Designing an antibody against a helical site on a Tlp homolog

How does a binder grip a surface made mostly of long, flexible, charged side chains? The target, a Tlp homolog from Eubacteriales, poses that problem: its helices display lysines and arginines mixed with acids, amides and a few hydrophobic residues. Burying a charge costs it its water, so something must pay for that loss. All structures and outcomes here are computed predictions, and none comes from an assay.

The target sequence, which may be one domain of the protein, is: MDINMKQTKNPDNRVAEEERVKTKINKTMHNAEVANEILEKTNDDLLKKRLIEKNSRRQDAVRKMKEEIDEDKT

The starting binder is an antibody Fv: VH: QVQLQESGAEVMKPGASVKISCKATGYTFTNQWIEWMKQRPGGGLEYIGEIDLKDGLAYYNEKFKGKATFTADTSSNTAYMQLSSLTSEDSAVYYCARILGLDDYWGQGTTLTVSS VL: DIELTQSPATLSVTPGDSVSLSCRASQSVDLLLHWYQQKSHEPPRLLIKYASTRESGIPSRFSGSGSGTDFTLSINSVETEDFGMYFCGQNDDDEYTFGGGTKLEIK

Here is the predicted structure of the unmutated complex.
Amino acid sequence: MDINMKQTKNPDNRVAEEERVKTKINKTMHNAEVANEILEKTNDDLLKKRLIEKNSRRQDAVRKMKEEIDEDKT
Amino acid sequence: QVQLQESGAEVMKPGASVKISCKATGYTFTNQWIEWMKQRPGGGLEYIGEIDLKDGLAYYNEKFKGKATFTADTSSNTAYMQLSSLTSEDSAVYYCARILGLDDYWGQGTTLTVSS
Amino acid sequence: DIELTQSPATLSVTPGDSVSLSCRASQSVDLLLHWYQQKSHEPPRLLIKYASTRESGIPSRFSGSGSGTDFTLSINSVETEDFGMYFCGQNDDDEYTFGGGTKLEIK
Repeated sequence: MDINMKQTKNPDNRVAEEERVKTKINKTMHNAEVANEILEKTNDDLLKKRLIEKNSRRQDAVRKMKEEIDEDKT
Repeated sequence: QVQLQESGAEVMKPGASVKISCKATGYTFTNQWIEWMKQRPGGGLEYIGEIDLKDGLAYYNEKFKGKATFTADTSSNTAYMQLSSLTSEDSAVYYCARILGLDDYWGQGTTLTVSS
Repeated sequence: DIELTQSPATLSVTPGDSVSLSCRASQSVDLLLHWYQQKSHEPPRLLIKYASTRESGIPSRFSGSGSGTDFTLSINSVETEDFGMYFCGQNDDDEYTFGGGTKLEIK
């Protein structure tokens, strides 16, 4: 009803896109942390190898997403 | 011992909204994310999304964007899920859970019945 | 989108039988496939995580195998407490997807 403040403040699509990317970063990091908990406890060498490889891909994805946010700000 | 306690069963009319709570108690998690799941009668589980109890940051499965909204009260370790614009397709048991870490934790489930 | 197809839909067995439940993924999920048991009016219970790692407290008669697209849950010498629904789930794409389930019922 009182939307004047919302319409006149920061209507930038870039802010909404940045929040979507930050959410995906956090989801990806959360999944990596869950896998790390398993890595610390398991004695299954194949599982360790595959989770390490998966987390490496997750870290690469996070770096790329963070670079996208930083590039938009420079 | 870690426990997830959900709010009680709800009976709602189409078009209404409902808010389901999930209180976490027990030892502090190193990871404080809570997942939400939907299960229709006789059906499998659907992942709705998750929320971090530390800061309220939420992630939604694309299928449930606009239907579900997550919030959290960090002082009480309670997560909330609001379901809007209810239809009969929203009739299901809803679980909060913390899965695939060192141990799995599941709430007891909240049954939602939406009937006209 | 990754789909998980479970088969058979129903297994009718006598206690003491050994059974295998199948889960097939529409694309590789590596080892990131998990098995759950669900009894009537109870939440799901994790049995096997990451294809073959048995959860703490799960009896050794439960075992998991497979990788990629084809996964099997084996129950050696079914006990009366094992009857119920069994679901596979995956999180390789950082989402959770579940199969439709296999009902294990007494013959």

HC and LC mark the binder's heavy and light chains, each numbered sequentially. Every round makes its changes on the best design so far.

What happens with HC E35M and LC T53I? The glutamate only grazes target H30, and the threonine grazes target D44 and L47. The variant scores below the starting design, which stays. It has no reliable pose, so there are no new contacts to read, and either change could be responsible.

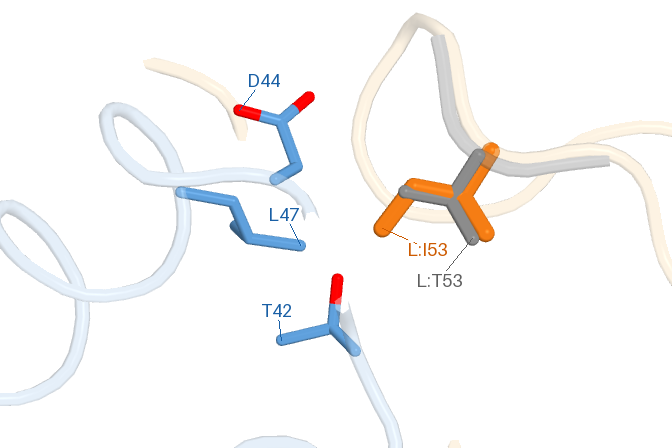
LC T53I is shown with the old side chain gray, the new one orange, and target T42, D44 and L47 blue. Here and below, any dashes link polar atoms that lie close in one sampled model; only those that persist from model to model count as bonds in the text.

How does the design fare with HC L100R and LC L31F? HC L100 brushes target V34 and I38, while LC L31 rests against target L46, L47 and R50. The pair scores far above the start and is carried forward. In a shifted pose, HC R100 lies against target H30 and hydrogen-bonds to target N31, despite the like charge of target K27 nearby. LC F31 covers target L47, R50, L51 and K54, though LC D30 loses its salt bridge to target R50. A broad ring plausibly suits those leucines and the hydrocarbon stems of the basic residues, but the changes share the credit.

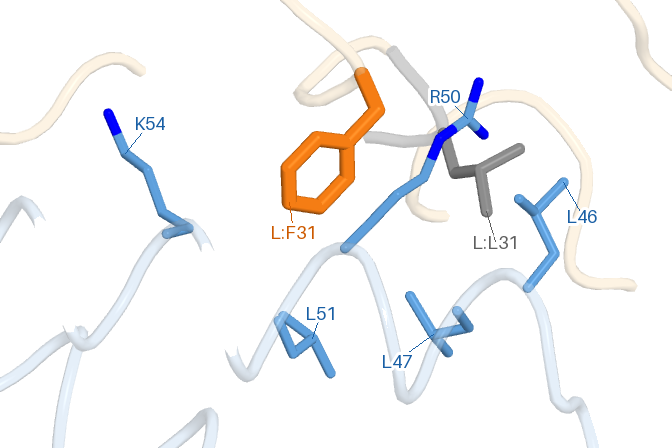
LC L31F is shown with target L46, L47, R50, L51 and K54.

What about HC D103H with LC F31S? The aspartate has no stable target contact, and the phenylalanine covers the patch just described. This variant underperforms by a wide margin in silico, and no dependable pose emerges. Serine is probably too small and polar to replace the ring, although the histidine may contribute.

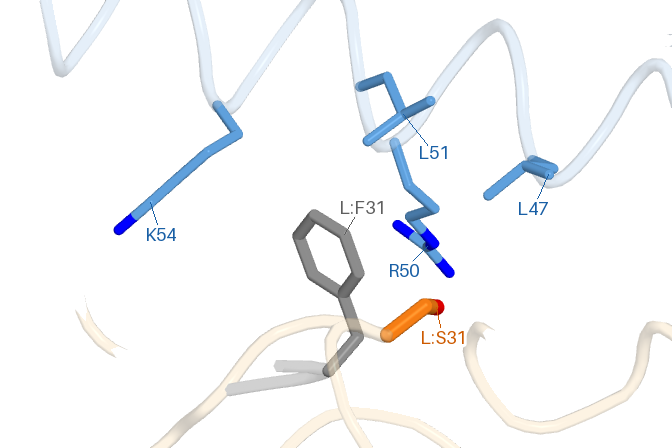
LC F31S is shown with target L47, R50, L51 and K54.

Suppose the same ring is changed by LC F31I, alongside LC D93Q? That aspartate touches target T28, hydrogen-bonds to target N31 and forms a salt bridge with target R58. The result scores below the best design so far. The pose moves, the isoleucine reaches only target R50, and the glutamine holds no lasting contact. Reduced coverage and the missing charge pair are both likely costs.

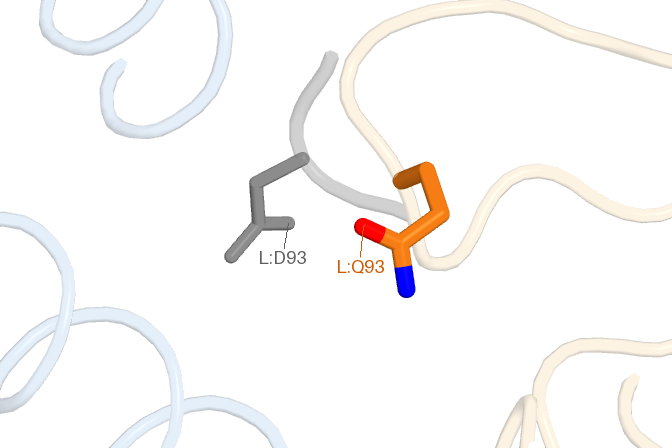
LC D93Q is shown with the old binder laid onto the new pose and no target residue near enough to draw.

What follows from HC E50K and HC L102K? The glutamate forms a salt bridge with target K27, and the leucine sits against target E37 and I38. The variant scores far below the best design so far, without a trustworthy pose. One lysine presumably turns attraction to target K27 into repulsion, and the other puts a charge beside a hydrophobic residue. Their effects cannot be separated.

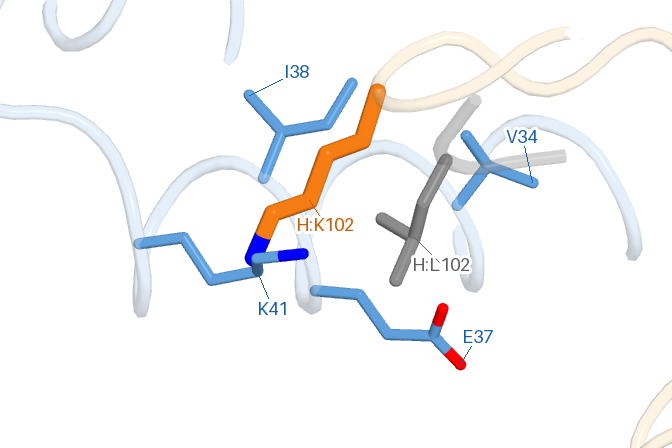
HC L102K is shown with target V34, E37, I38 and K41, the variant laid onto the earlier design's pose.

How do HC L57V and LC T53V compare? The leucine skims target T23 and N26, while the threonine now hydrogen-bonds to target D44 and touches target L47. This pair outperforms the best design so far in silico, and both changes are kept. HC V57 makes no persistent contact, LC V53 stays against target L47, and HC N31 gains a hydrogen bond to target H30. Valine has threonine's shape without the hydroxyl, which may suit a leucine neighbor. Yet isoleucine here belonged to a lower-scoring pair, so hydrophobicity alone is no sure explanation.

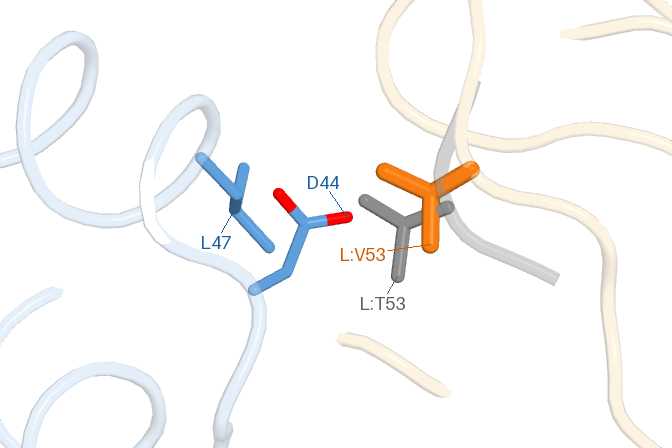
LC T53V is shown with target D44 and L47.

What do HC W33F and HC D55Y bring? The tryptophan lies against target K27 and H30, and the aspartate has no regular partner. Together they score below the best design so far. HC F33 touches target N26, K27 and H30, and HC Y55 reaches target K22, T23 and N26. However, hydrogen bonds from HC T30, N31 and Y59 to target E37, H30 and N26, respectively, disappear. The added packing may come at the expense of polar fit.

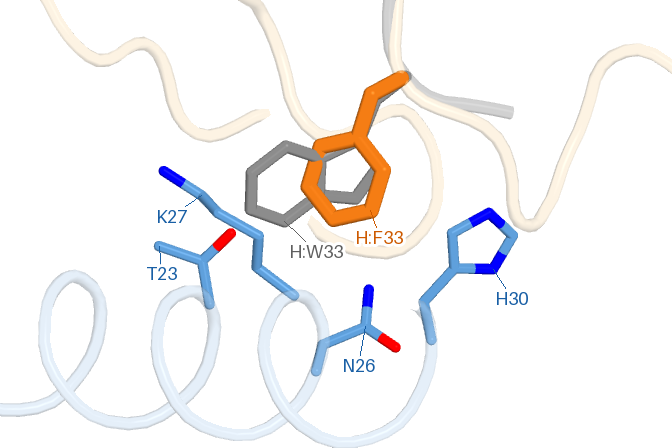
HC W33F is shown with target T23, N26, K27 and H30, the old binder laid onto the new pose.

What if the changes are HC N31S and HC I99R? The asparagine hydrogen-bonds to target H30 and also touches target V34, whereas the isoleucine makes no sustained target contact. The variant underperforms in silico. Neither new side chain engages the target consistently. The lost hydrogen bond is one possible cause, and an arginine disturbing its own loop is another.

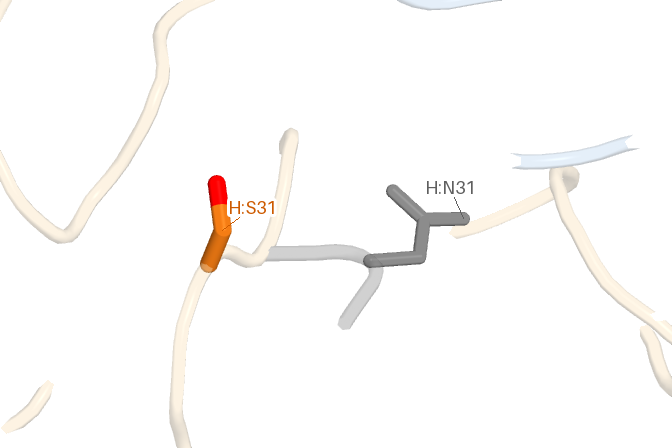
HC N31S is shown with the old binder laid onto the new pose and no target residue in drawing range.

And if HC N31S is paired with HC W33F, altering both the asparagine on target H30 and V34 and the tryptophan on target K27 and H30? The design scores about level with the best design so far, which stays. The serine loses contact, but the phenylalanine keeps the tryptophan's partners. Both changes seem tolerable, which shifts suspicion for the two preceding rounds toward HC D55Y and HC I99R.

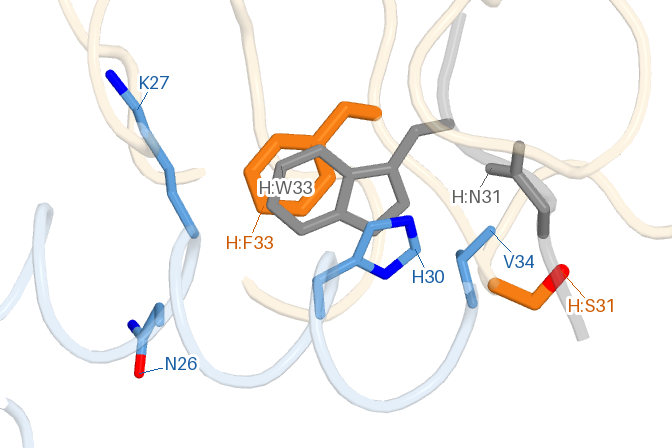
HC W33F and HC N31S are shown with target N26, K27, H30 and V34.

What comes of HC W33F with HC I99R, again replacing the ring on target K27 and H30 and an isoleucine with no firm target contact? This combination scores far below the best design so far. HC F33 retains only target H30, and HC R99 again finds no partner. Since both variants with this arginine fall behind, it is the likelier culprit, perhaps through loop shape or added positive charge.

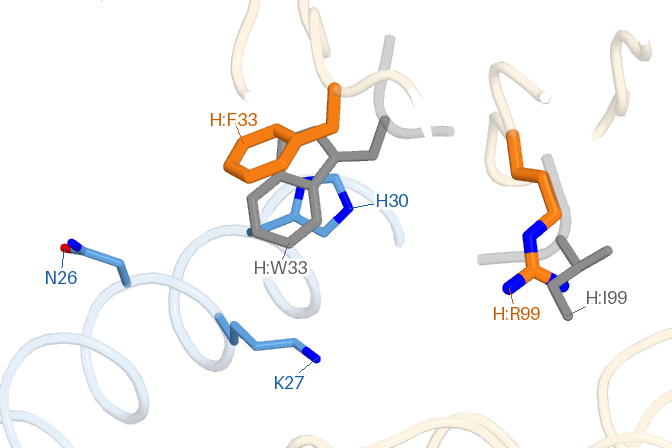
HC W33F and HC I99R are shown with target N26, K27 and H30.

Where does HC N31S land when combined with LC R54L? The asparagine contacts target H30 and V34, and the arginine has no settled target contact. In silico, the outcome is roughly a tie, and neither change is kept. The serine just brushes target H30, and the leucine remains unengaged. The asparagine's hydrogen bond again appears dispensable.

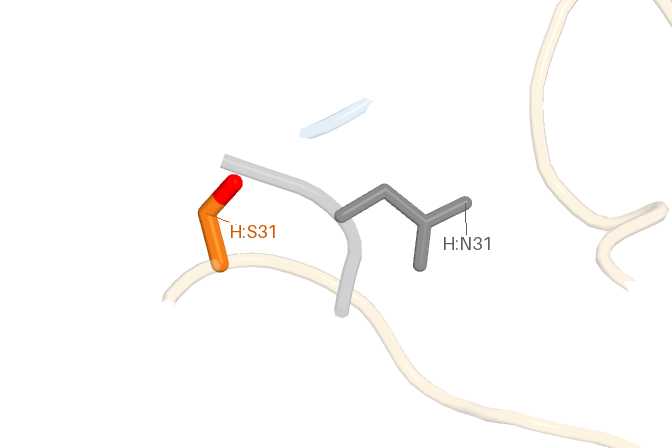
HC N31S is shown with the old binder laid onto the new pose and no target residue close enough to appear.

What is the effect of HC F29S and HC G101R? The phenylalanine has no steady partner on the target, and the glycine lightly touches target V34 and I38. The pair underperforms heavily in silico. HC S29 stays unengaged, while HC R101 meets target V34 and forms a salt bridge with target E37. Meanwhile HC T30 and N31 lose their hydrogen bonds, and HC W33 leaves target K27. Phenylalanine at this position commonly anchors its loop, and glycine permits tight turns, so altered loop shapes may outweigh the new salt bridge.

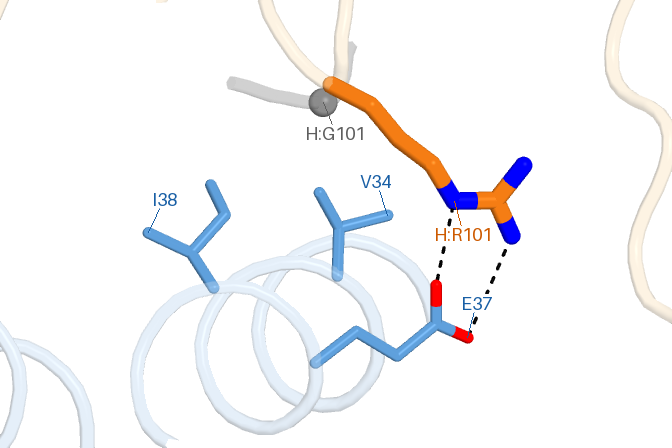
HC G101R is shown with target V34, E37 and I38.

How about LC S52N and LC D94R? The serine grazes target L46 and R50, and the aspartate has a backbone hydrogen bond with target K27. The variant scores below the best design so far. Both new residues keep those contacts, so their direct contacts explain little. Reversing a charge near the target's lysines may be unfavorable, and HC Y59 also loses its hydrogen bond to target N26.

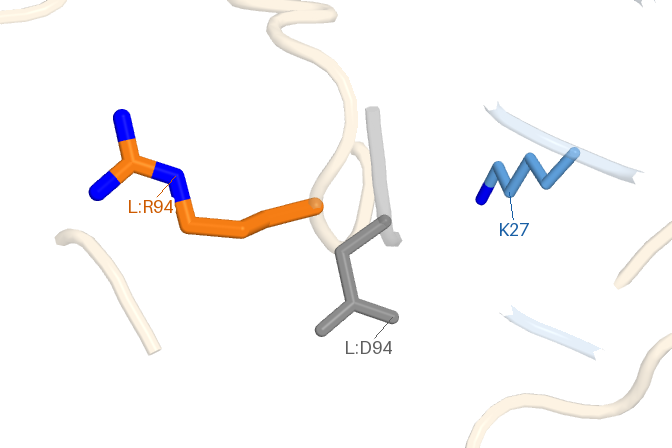
LC D94R is shown with target K27.

What happens with LC D30W and LC S52W? The aspartate forms a salt bridge with target R57, and the serine is at the fringe of target L46 and R50. The design scores about the same and is not adopted. LC W30 lies against target R57, while LC W52 touches target L46 and L47 and hydrogen-bonds to target D44. The new contacts may simply offset the lost salt bridge.

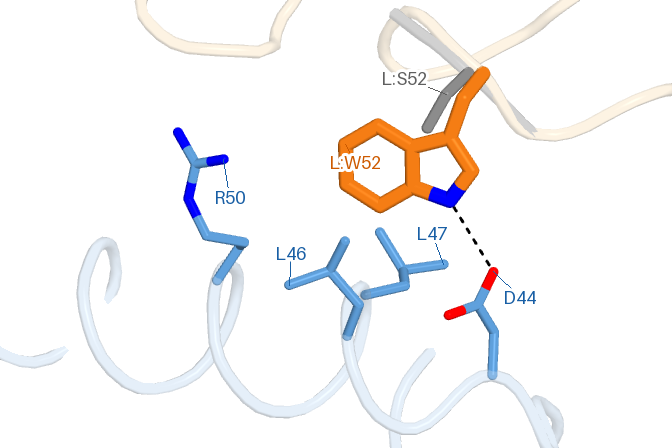
LC S52W is shown with target D44, L46, L47 and R50.

What do HC Y59F and LC N91Y do? The tyrosine lies along target T23, N26 and K27 and hydrogen-bonds to N26, while the asparagine only skims target N31. The result scores far below the best design so far. HC F59 keeps only target T23, and LC Y91 makes no stable contact. The missing hydroxyl may matter, or the new light-chain ring may crowd neighboring loops.

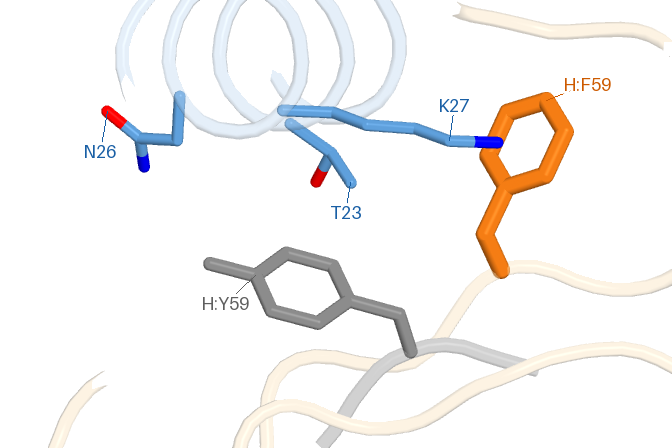
HC Y59F is shown with target T23, N26 and K27.

The best design overall carries HC L57V, HC L100R, LC L31F and LC T53V. It scores far above the start, with moderate confidence in its predicted interface.

Its sequence is: VH: QVQLQESGAEVMKPGASVKISCKATGYTFTNQWIEWMKQRPGGGLEYIGEIDLKDGVAYYNEKFKGKATFTADTSSNTAYMQLSSLTSEDSAVYYCARIRGLDDYWGQGTTLTVSS VL: DIELTQSPATLSVTPGDSVSLSCRASQSVDFLLHWYQQKSHEPPRLLIKYASVRESGIPSRFSGSGSGTDFTLSINSVETEDFGMYFCGQNDDDEYTFGGGTKLEIK

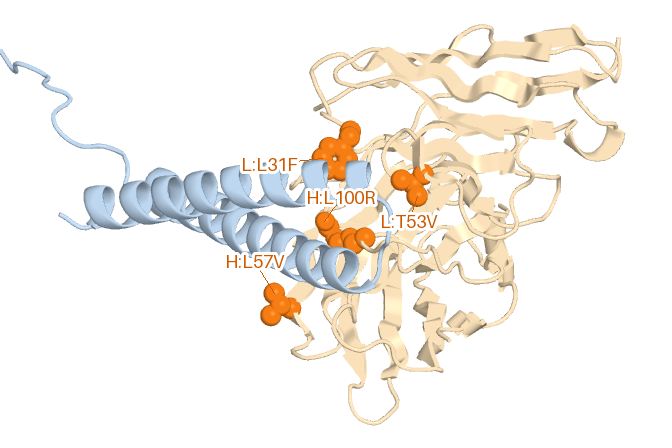
The final complex is shown with the target pale blue, the binder pale orange, and side chains that differ from the start as orange spheres.

So what does this target want? The predictions favor an aromatic ring at LC 31 over target R50, L51 and K54, with LC Y50, LC V53 and HC L102 covering target I38 and L47. They favor acids facing the basic residues: HC E50 at target K27, LC D92 at target K54 and LC D93 at target R58. Around target N26, K27 and H30, they favor an aromatic at HC 33 and tyrosine at HC 59, with HC R100 hydrogen-bonding to target N31. HC 31, LC 30 and LC 52 appear more forgiving.

Because the changes came in pairs, these preferences are inferences. The predictions argue against shrinking LC F31, removing or reversing the charge at HC E50, LC D93 or LC D94, placing positive charges at HC 99, 101 or 102, and disturbing likely loop supports such as HC F29. A new contact alone is a poor guide to predicted binding, since it can come with losses elsewhere.